# Substitutions in an antibody Fv against YtxJ

The antibody covered a largely helical surface of the bacillithiol system redox-active protein YtxJ from Bacteroidota, along with adjoining strands and loops. This surface mixed hydrophobic side chains with acidic and basic ones.

Target sequence: MGWFKKSTSSDERQSINWRVLKDMEGLDMYNDLSFETPVVFFKHSTRCSISSMAKDRLERDWAYEKEEVIPVYLDLITYRDISNKLSELYGIDHESPQILLVKNGKCIHTSSHSSIDPKKLSLHIG

Starting Fv: VH: EVQLVQSGAEVKKPGASVKVSCKASGYTFTKHPMHWVRQAPGQGLEWIGGILPAIGKTFYRRKFQGRVTMTADTSTSTVYMELSSLRSEDTAVYYCARLSPGQPALGYWGQGTLVTVSS VL: DVQVTQSPSSLSASVGDRVTITCRSSESVDPEDLFDSISWYLHKPGKAPQLLIYETDELQSGVPDRFSGSGSGTDFTLTISSLQPEDFATYYCQQTYYYTSTFGQGTKVEIK

Predicted complex (target, then binder):
């Protein structure tokens, strides 16, 4: 993992830097970006304890640099239309909570509920 | 290492077209959009547009819509920008540029191509 | 289109001076949106532009730490803490918004 890290952003390299998905243009651009860098969409319900536990696990165990995968948060209560579009675009039935790992415009891994584990992403990124 | 190598200087008359090439190496060409930026004498940088080579999707600044065409040749890892109906105001250095990995900023630049439009 | 305005248009400074350049966007920048960001570039005649700062305050690899960025909303700042001879150049801010991009008009930093 390298021998030296720049001090200017060291704390944020270990913590997840959530990007927030708020509109359909953003979804289209993350799909396009997935041709460069894998994108993980996290569908989260603000009203669900299982979603809160999944979010906590993602944040606690996240060990990826920004060049390896881009974490994208979706509030599926507020943005139902975007949540539905994710299911349509990638052909993955909706679950809550759920992650979709997208590479080259295709979902190559998905997991839901208590199965959500950021450590498993390394099997599909590398 | 990422390298963007552009075609040589061009001299054109008003009303003509110019096609500038940008050959990419050191990365997977189809995975990264290519942007074009120009600078006219005494002026600032001006973004023109870009292309996603993987799917051929183009996006142009409104000012250039209808006069600019960008294409990509994946077999040679080369992007082309064609500007038609040239005017003297189109005299500029034209740069191709690519985003830095995972960043929304242009970290890699070609050497620039001077296009001179004169009667 | 998003409009981006820099201030000042030019300035004169001596080696060792602290230099501050401001950038104002017509639209508020959302830092949570990857596709809505402010970047800073250095440009010298005859050379390609050079990226200095991305996402408001992130220093590009290989850029000296005398360069720093700050700001939020519509107002952003590039600071050079102690100007060096190689820093006399024109500086540009850029706002990227989805598939569109706008550069400021530039700020020329000249030797006094």

All structures and binding effects here were predicted by computation, and none was measured. Numbering is sequential along each chain, with antibody residues marked VH or VL. Each mutant was made from, and compared with, the baseline, meaning the best design up to that point.

## Tyrosine in place of VL Asp30

VL Asp30, in CDR-L1, formed a salt bridge with target Lys22. With tyrosine there, binding was expected to be far weaker than the baseline's. The mutant could not be placed reliably on the target, so loss of the charge pair was only a plausible explanation.

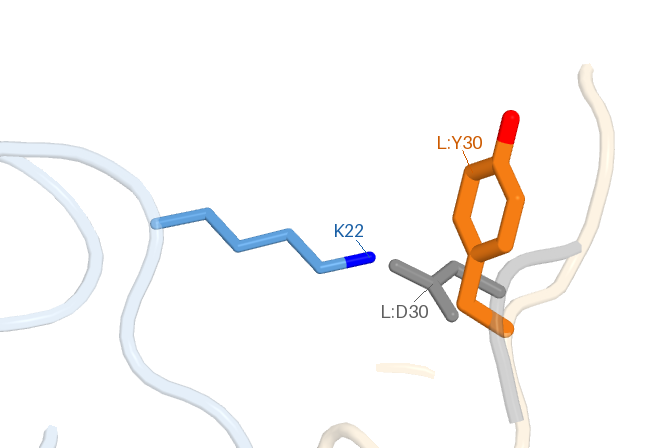
Tyrosine (orange) in place of VL Asp30 (gray), with target Lys22 (blue). Throughout, dashed lines are the polar contacts of just the one model drawn; the text counts only contacts that most of the models share.

## Leucine in place of VL Tyr99

In CDR-L3, VL Tyr99 rested against target Met29 and hydrogen-bonded to Asp32. When leucine was introduced, predicted binding was greatly weakened. No trustworthy binding geometry emerged, although a branched, wholly nonpolar side chain may have suited this partly polar site poorly.

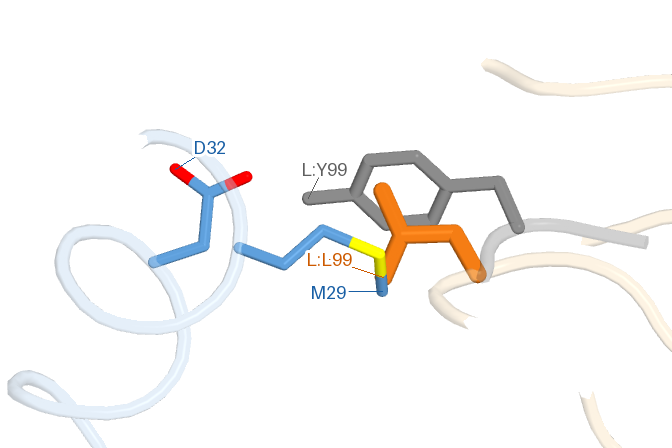
Leucine in place of VL Tyr99, overlaid on the earlier design's pose, with target Met29 and Asp32.

## Arginine in place of VH Gly102

The backbone of VH Gly102, in CDR-H3, hydrogen-bonded to target Glu36. Carrying arginine, the antibody was predicted to bind about as well as the baseline, which was retained. Arginine lay against target Lys66 and Glu67, but the backbone bond disappeared, as did a hydrogen bond from VL Tyr54 to target Lys66. Gains and losses may have cancelled.

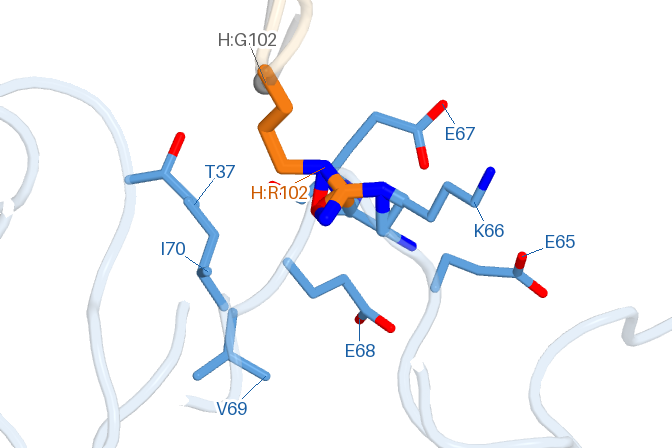
Arginine in place of VH Gly102, with target Thr37 and Glu65 through Ile70.

## Isoleucine in place of VL Leu59

VL Leu59, in CDR-L2, had no consistent contact with the target. After substitution with isoleucine, computed affinity was about the same, and leucine stayed. Isoleucine found no lasting partner either, which probably explained why this conservative exchange mattered little.

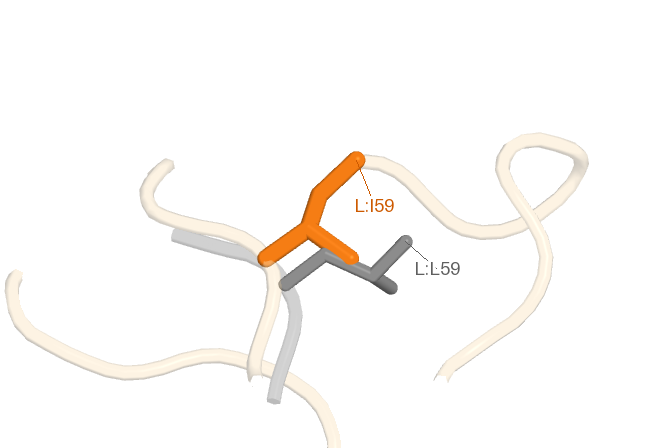
Isoleucine in place of VL Leu59, with no target residue near enough to show.

## Alanine in place of VH Pro33, asparagine in place of VL Asp36

VH Pro33, in CDR-H1, only grazed target Glu36, while VL Asp36, in CDR-L1, made no persistent contact. For the mutant with alanine and asparagine, binding was expected to be stronger, and it became the baseline. Both positions touched the target as little as before, so contacts did not explain the gain, and neither substitution could be credited alone.

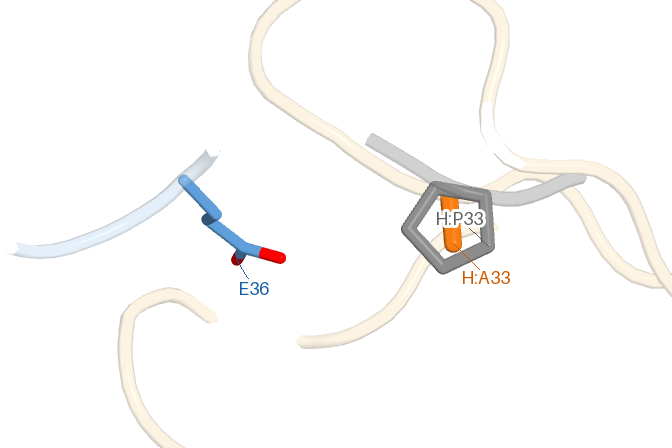
Alanine in place of VH Pro33, with target Glu36.

## Arginine in place of VL Glu55

VL Glu55, in CDR-L2, made a salt bridge with target Arg19. Introducing arginine weakened modelled binding. Two positive charges now sat close together, and VL Glu32 also lost its salt bridge to target Lys22. Trading attraction for repulsion was the likely cause.

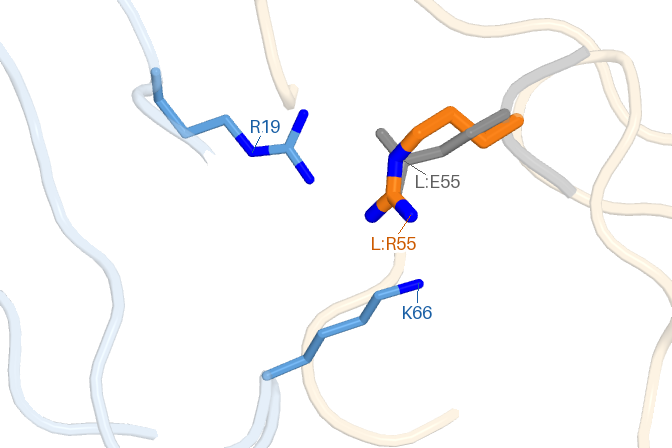
Arginine in place of VL Glu55, with target Arg19 and Lys66.

## Tyrosine in place of VH Gly102

In the current baseline, VH Gly102 merely brushed target Lys66. Carrying tyrosine, the antibody was predicted to be a far stronger binder, and the substitution was kept.

The ring packed against target Lys66 and Glu67. VH Pro101 gained contact with target Leu33, and VH Ile55 took over from VH Leu52 against target Asp32. Arginine had reached the same two loop residues in the earlier baseline, so filling the space seemed insufficient. A neutral, flat ring may have lain better beside lysine, and it spared the VL Tyr54 hydrogen bond.

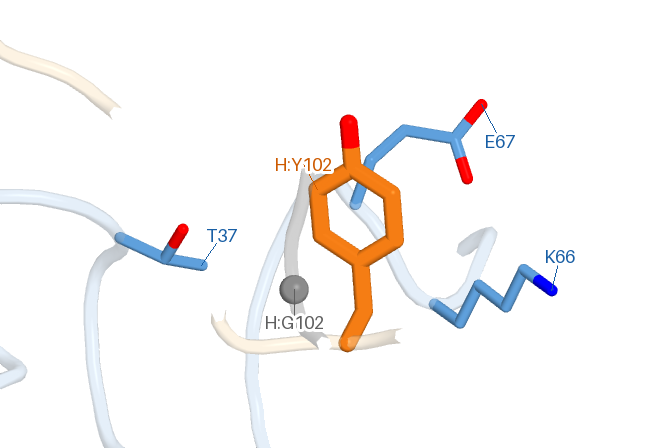
Tyrosine in place of VH Gly102, with target Thr37, Lys66 and Glu67.

## Asparagine in place of VL Asp33

VL Asp33, in CDR-L1, had no regular partner on the target. After the change to asparagine, predicted affinity was higher, making this the baseline. Asparagine had no partner either, but VH Pro101 now met target Glu36, and VL Phe35 met target Gly26. Removing a negative charge may have helped indirectly, by letting the loops settle against the acidic helix.

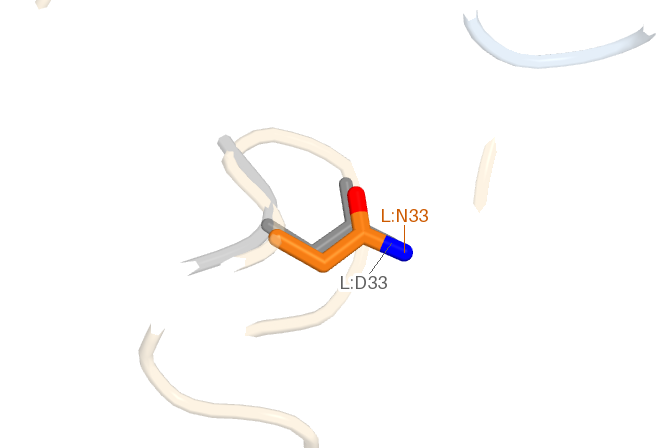
Asparagine in place of VL Asp33, with no target residue within drawing range.

## Tyrosine in place of VL Leu34, valine in place of VL Tyr98

VL Leu34, in CDR-L1, nestled among target Arg19, Tyr30 and Ile70. VL Tyr98, in CDR-L3, hydrogen-bonded to target Asp23 and lay against Asp23, Glu25 and Met29. For the double mutant, binding was expected to be far weaker than the baseline's.

The new tyrosine touched only target Arg19, and the valine only Met29. VH Tyr102 gained a backbone hydrogen bond to target Arg19, but contacts elsewhere with target Gly26, Glu36 and Lys66 vanished. Poorer packing was probably responsible, though this mutant could not apportion the cost.

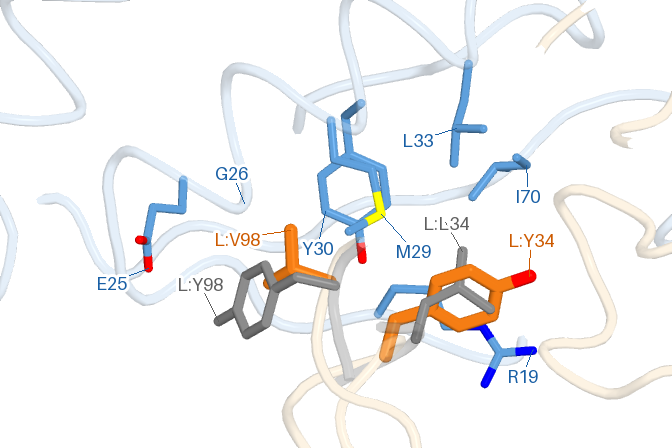
Tyrosine in place of VL Leu34 and valine in place of VL Tyr98, with target residues including Arg19, Met29, Tyr30 and Ile70.

## Tyrosine in place of VL Leu34

Here only VL Leu34, the partner of target Arg19, Tyr30 and Ile70, changed. When tyrosine was introduced, computed binding was weakened. The ring kept those contacts and added target Leu33. Elsewhere, VH Ala33 gained a backbone hydrogen bond to target Glu36 and VH Leu52 regained target Asp32, but VH Pro101 lost target Leu33 and Glu36. The bulkier residue may have shifted the interface into a poorer fit despite the added contacts.

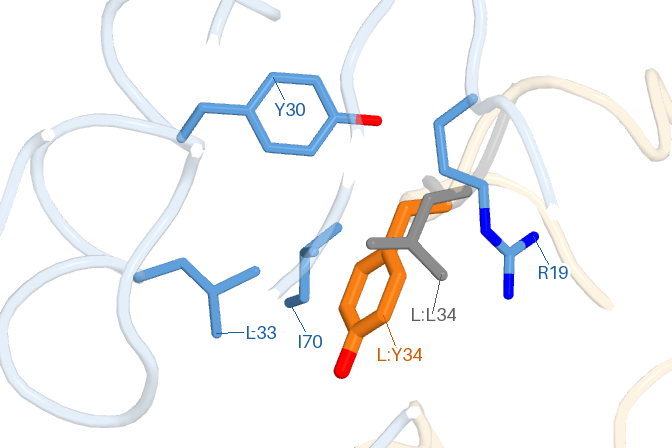
Tyrosine in place of VL Leu34, with target Arg19, Tyr30, Leu33 and Ile70.

## Tyrosine in place of VL Phe35

VL Phe35, in CDR-L1, sat against target Gly26, Met29, Tyr30 and Leu33. Carrying tyrosine, the antibody was modelled as a weaker binder than the baseline. Only the Met29 and Leu33 contacts survived, suggesting that this snug, largely nonpolar patch accommodated a hydroxyl poorly.

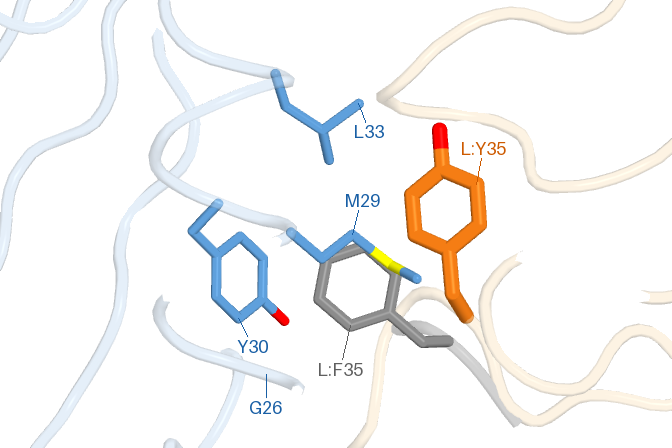
Tyrosine in place of VL Phe35, with target Gly26, Met29, Tyr30 and Leu33.

## Glutamate in place of VL Tyr99

VL Tyr99 still touched target Met29 and hydrogen-bonded to Asp32. After substitution with glutamate, predicted affinity was about the same, and tyrosine stayed.

Glutamate kept the Met29 contact but approached the like charges of target Glu25 and Asp32. VH Pro101 lost target Glu36, and VL Glu32 lost its salt bridge to target Lys22. These contacts did not explain the tolerance. Set beside leucine, the result hinted that polarity or shape mattered more than the hydrogen bond itself.

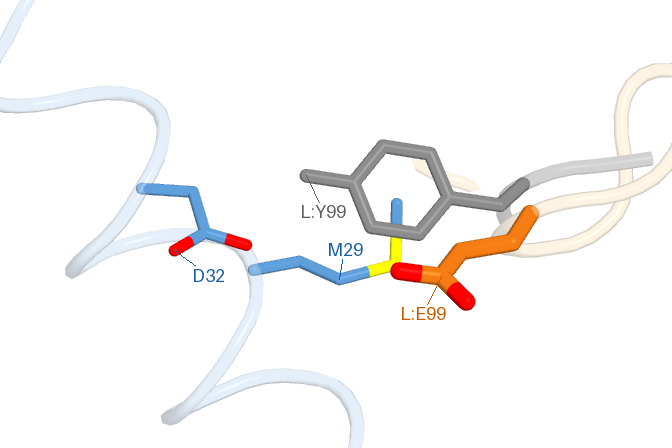
Glutamate in place of VL Tyr99, with target Met29 and Asp32.

## Tyrosine in place of VH Ile55, lysine in place of VL Tyr98

VH Ile55, in CDR-H2, leaned on target Asp32 and Phe35, while VL Tyr98 engaged target Asp23, Glu25 and Met29. For this mutant, binding was expected to be weaker than the baseline's. The new tyrosine kept isoleucine's partners. Lysine formed a salt bridge with target Glu25 but lost Asp23, and VL Phe35 slipped off target Gly26. Those losses may have outweighed the charge pair, although neither substitution was tested separately.

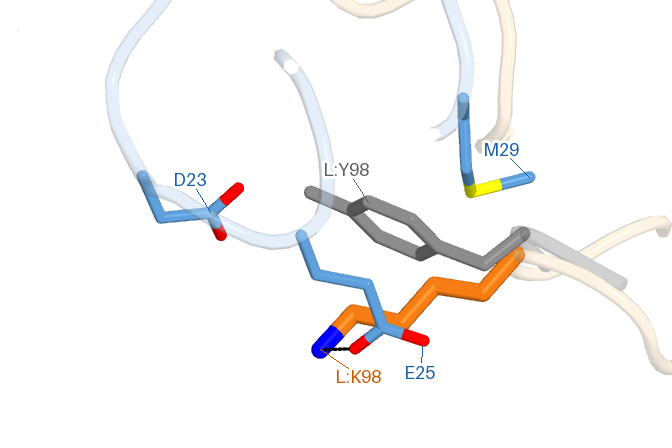
Lysine in place of VL Tyr98, with the old binder overlaid on the new pose beside target Asp23, Glu25 and Met29.

## Proline in place of VL Tyr98, histidine in place of VL Tyr99

Both tyrosines touched target Met29, and they hydrogen-bonded to target Asp23 and Asp32 respectively. Introducing proline and histidine together weakened predicted binding. Packing with target Glu25 and Met29 remained, but both hydrogen bonds went, as did the contact between VL Phe35 and target Gly26. New contacts from VH Leu52 and VH Lys57, including the latter's salt bridge to target Asp28, apparently did not compensate.

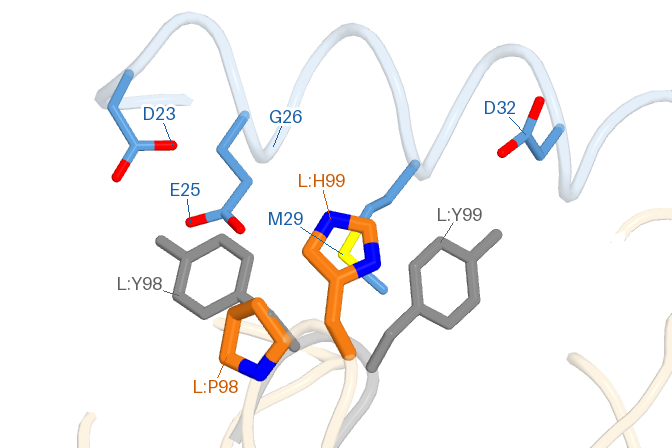
Proline in place of VL Tyr98 and histidine in place of VL Tyr99, with target Asp23, Glu25, Gly26, Met29 and Asp32.

## Valine in place of VL Tyr98

This mutant changed only VL Tyr98, which spanned target Asp23, Glu25 and Met29. Carrying valine, the antibody was predicted to be a weaker binder than the baseline. Valine fell short of Asp23, while VH Pro101 lost target Glu36 and VL Phe35 lost target Gly26. Every mutant replacing this tyrosine had lost the Asp23 and Gly26 contacts, suggesting that its reach and hydroxyl helped seat the VL loops.

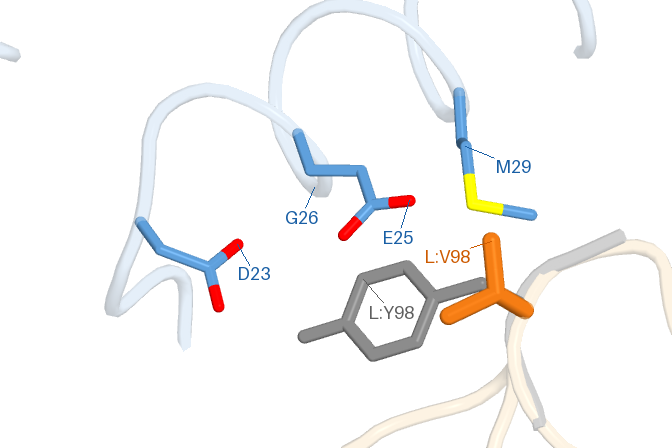
Valine in place of VL Tyr98, with target Asp23, Glu25, Gly26 and Met29.

## The substitutions carried forward

The best design had alanine in place of VH Pro33, tyrosine in place of VH Gly102, and asparagine in place of both VL Asp33 and VL Asp36. It was predicted to bind far more strongly than the start, with a confidently modelled interface.

Final Fv: VH: EVQLVQSGAEVKKPGASVKVSCKASGYTFTKHAMHWVRQAPGQGLEWIGGILPAIGKTFYRRKFQGRVTMTADTSTSTVYMELSSLRSEDTAVYYCARLSPYQPALGYWGQGTLVTVSS VL: DVQVTQSPSSLSASVGDRVTITCRSSESVDPENLFNSISWYLHKPGKAPQLLIYETDELQSGVPDRFSGSGSGTDFTLTISSLQPEDFATYYCQQTYYYTSTFGQGTKVEIK

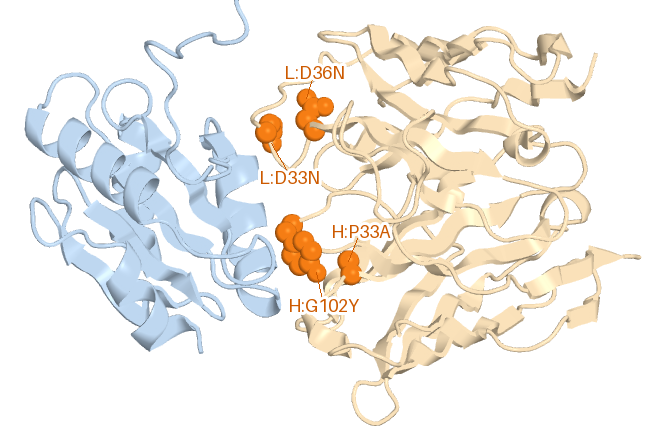
The final complex, with the target pale blue, the antibody pale orange and the side chains that differ from the start as orange spheres.

## What YtxJ wanted from a binder

The predictions favored a nonpolar center, with VL Phe35 on the target helix around Met29 and Tyr30, and VL Leu34 beside target Ile70. Acidic side chains bordered it, VL Asp30 and VL Glu32 pairing with target Lys22, and VL Glu55 with target Arg19. Tyrosine was preferred at VH 102, against target Lys66 and Glu67, and at VL 98, reaching target Asp23. VL 99 accepted tyrosine or glutamate, and neutral asparagine was favored over aspartate at VL 33.

The predictions argued against tyrosine at VL 30, 34 or 35, a positive charge facing target Arg19, leucine at VL 99, and giving up the tyrosine at VL 98.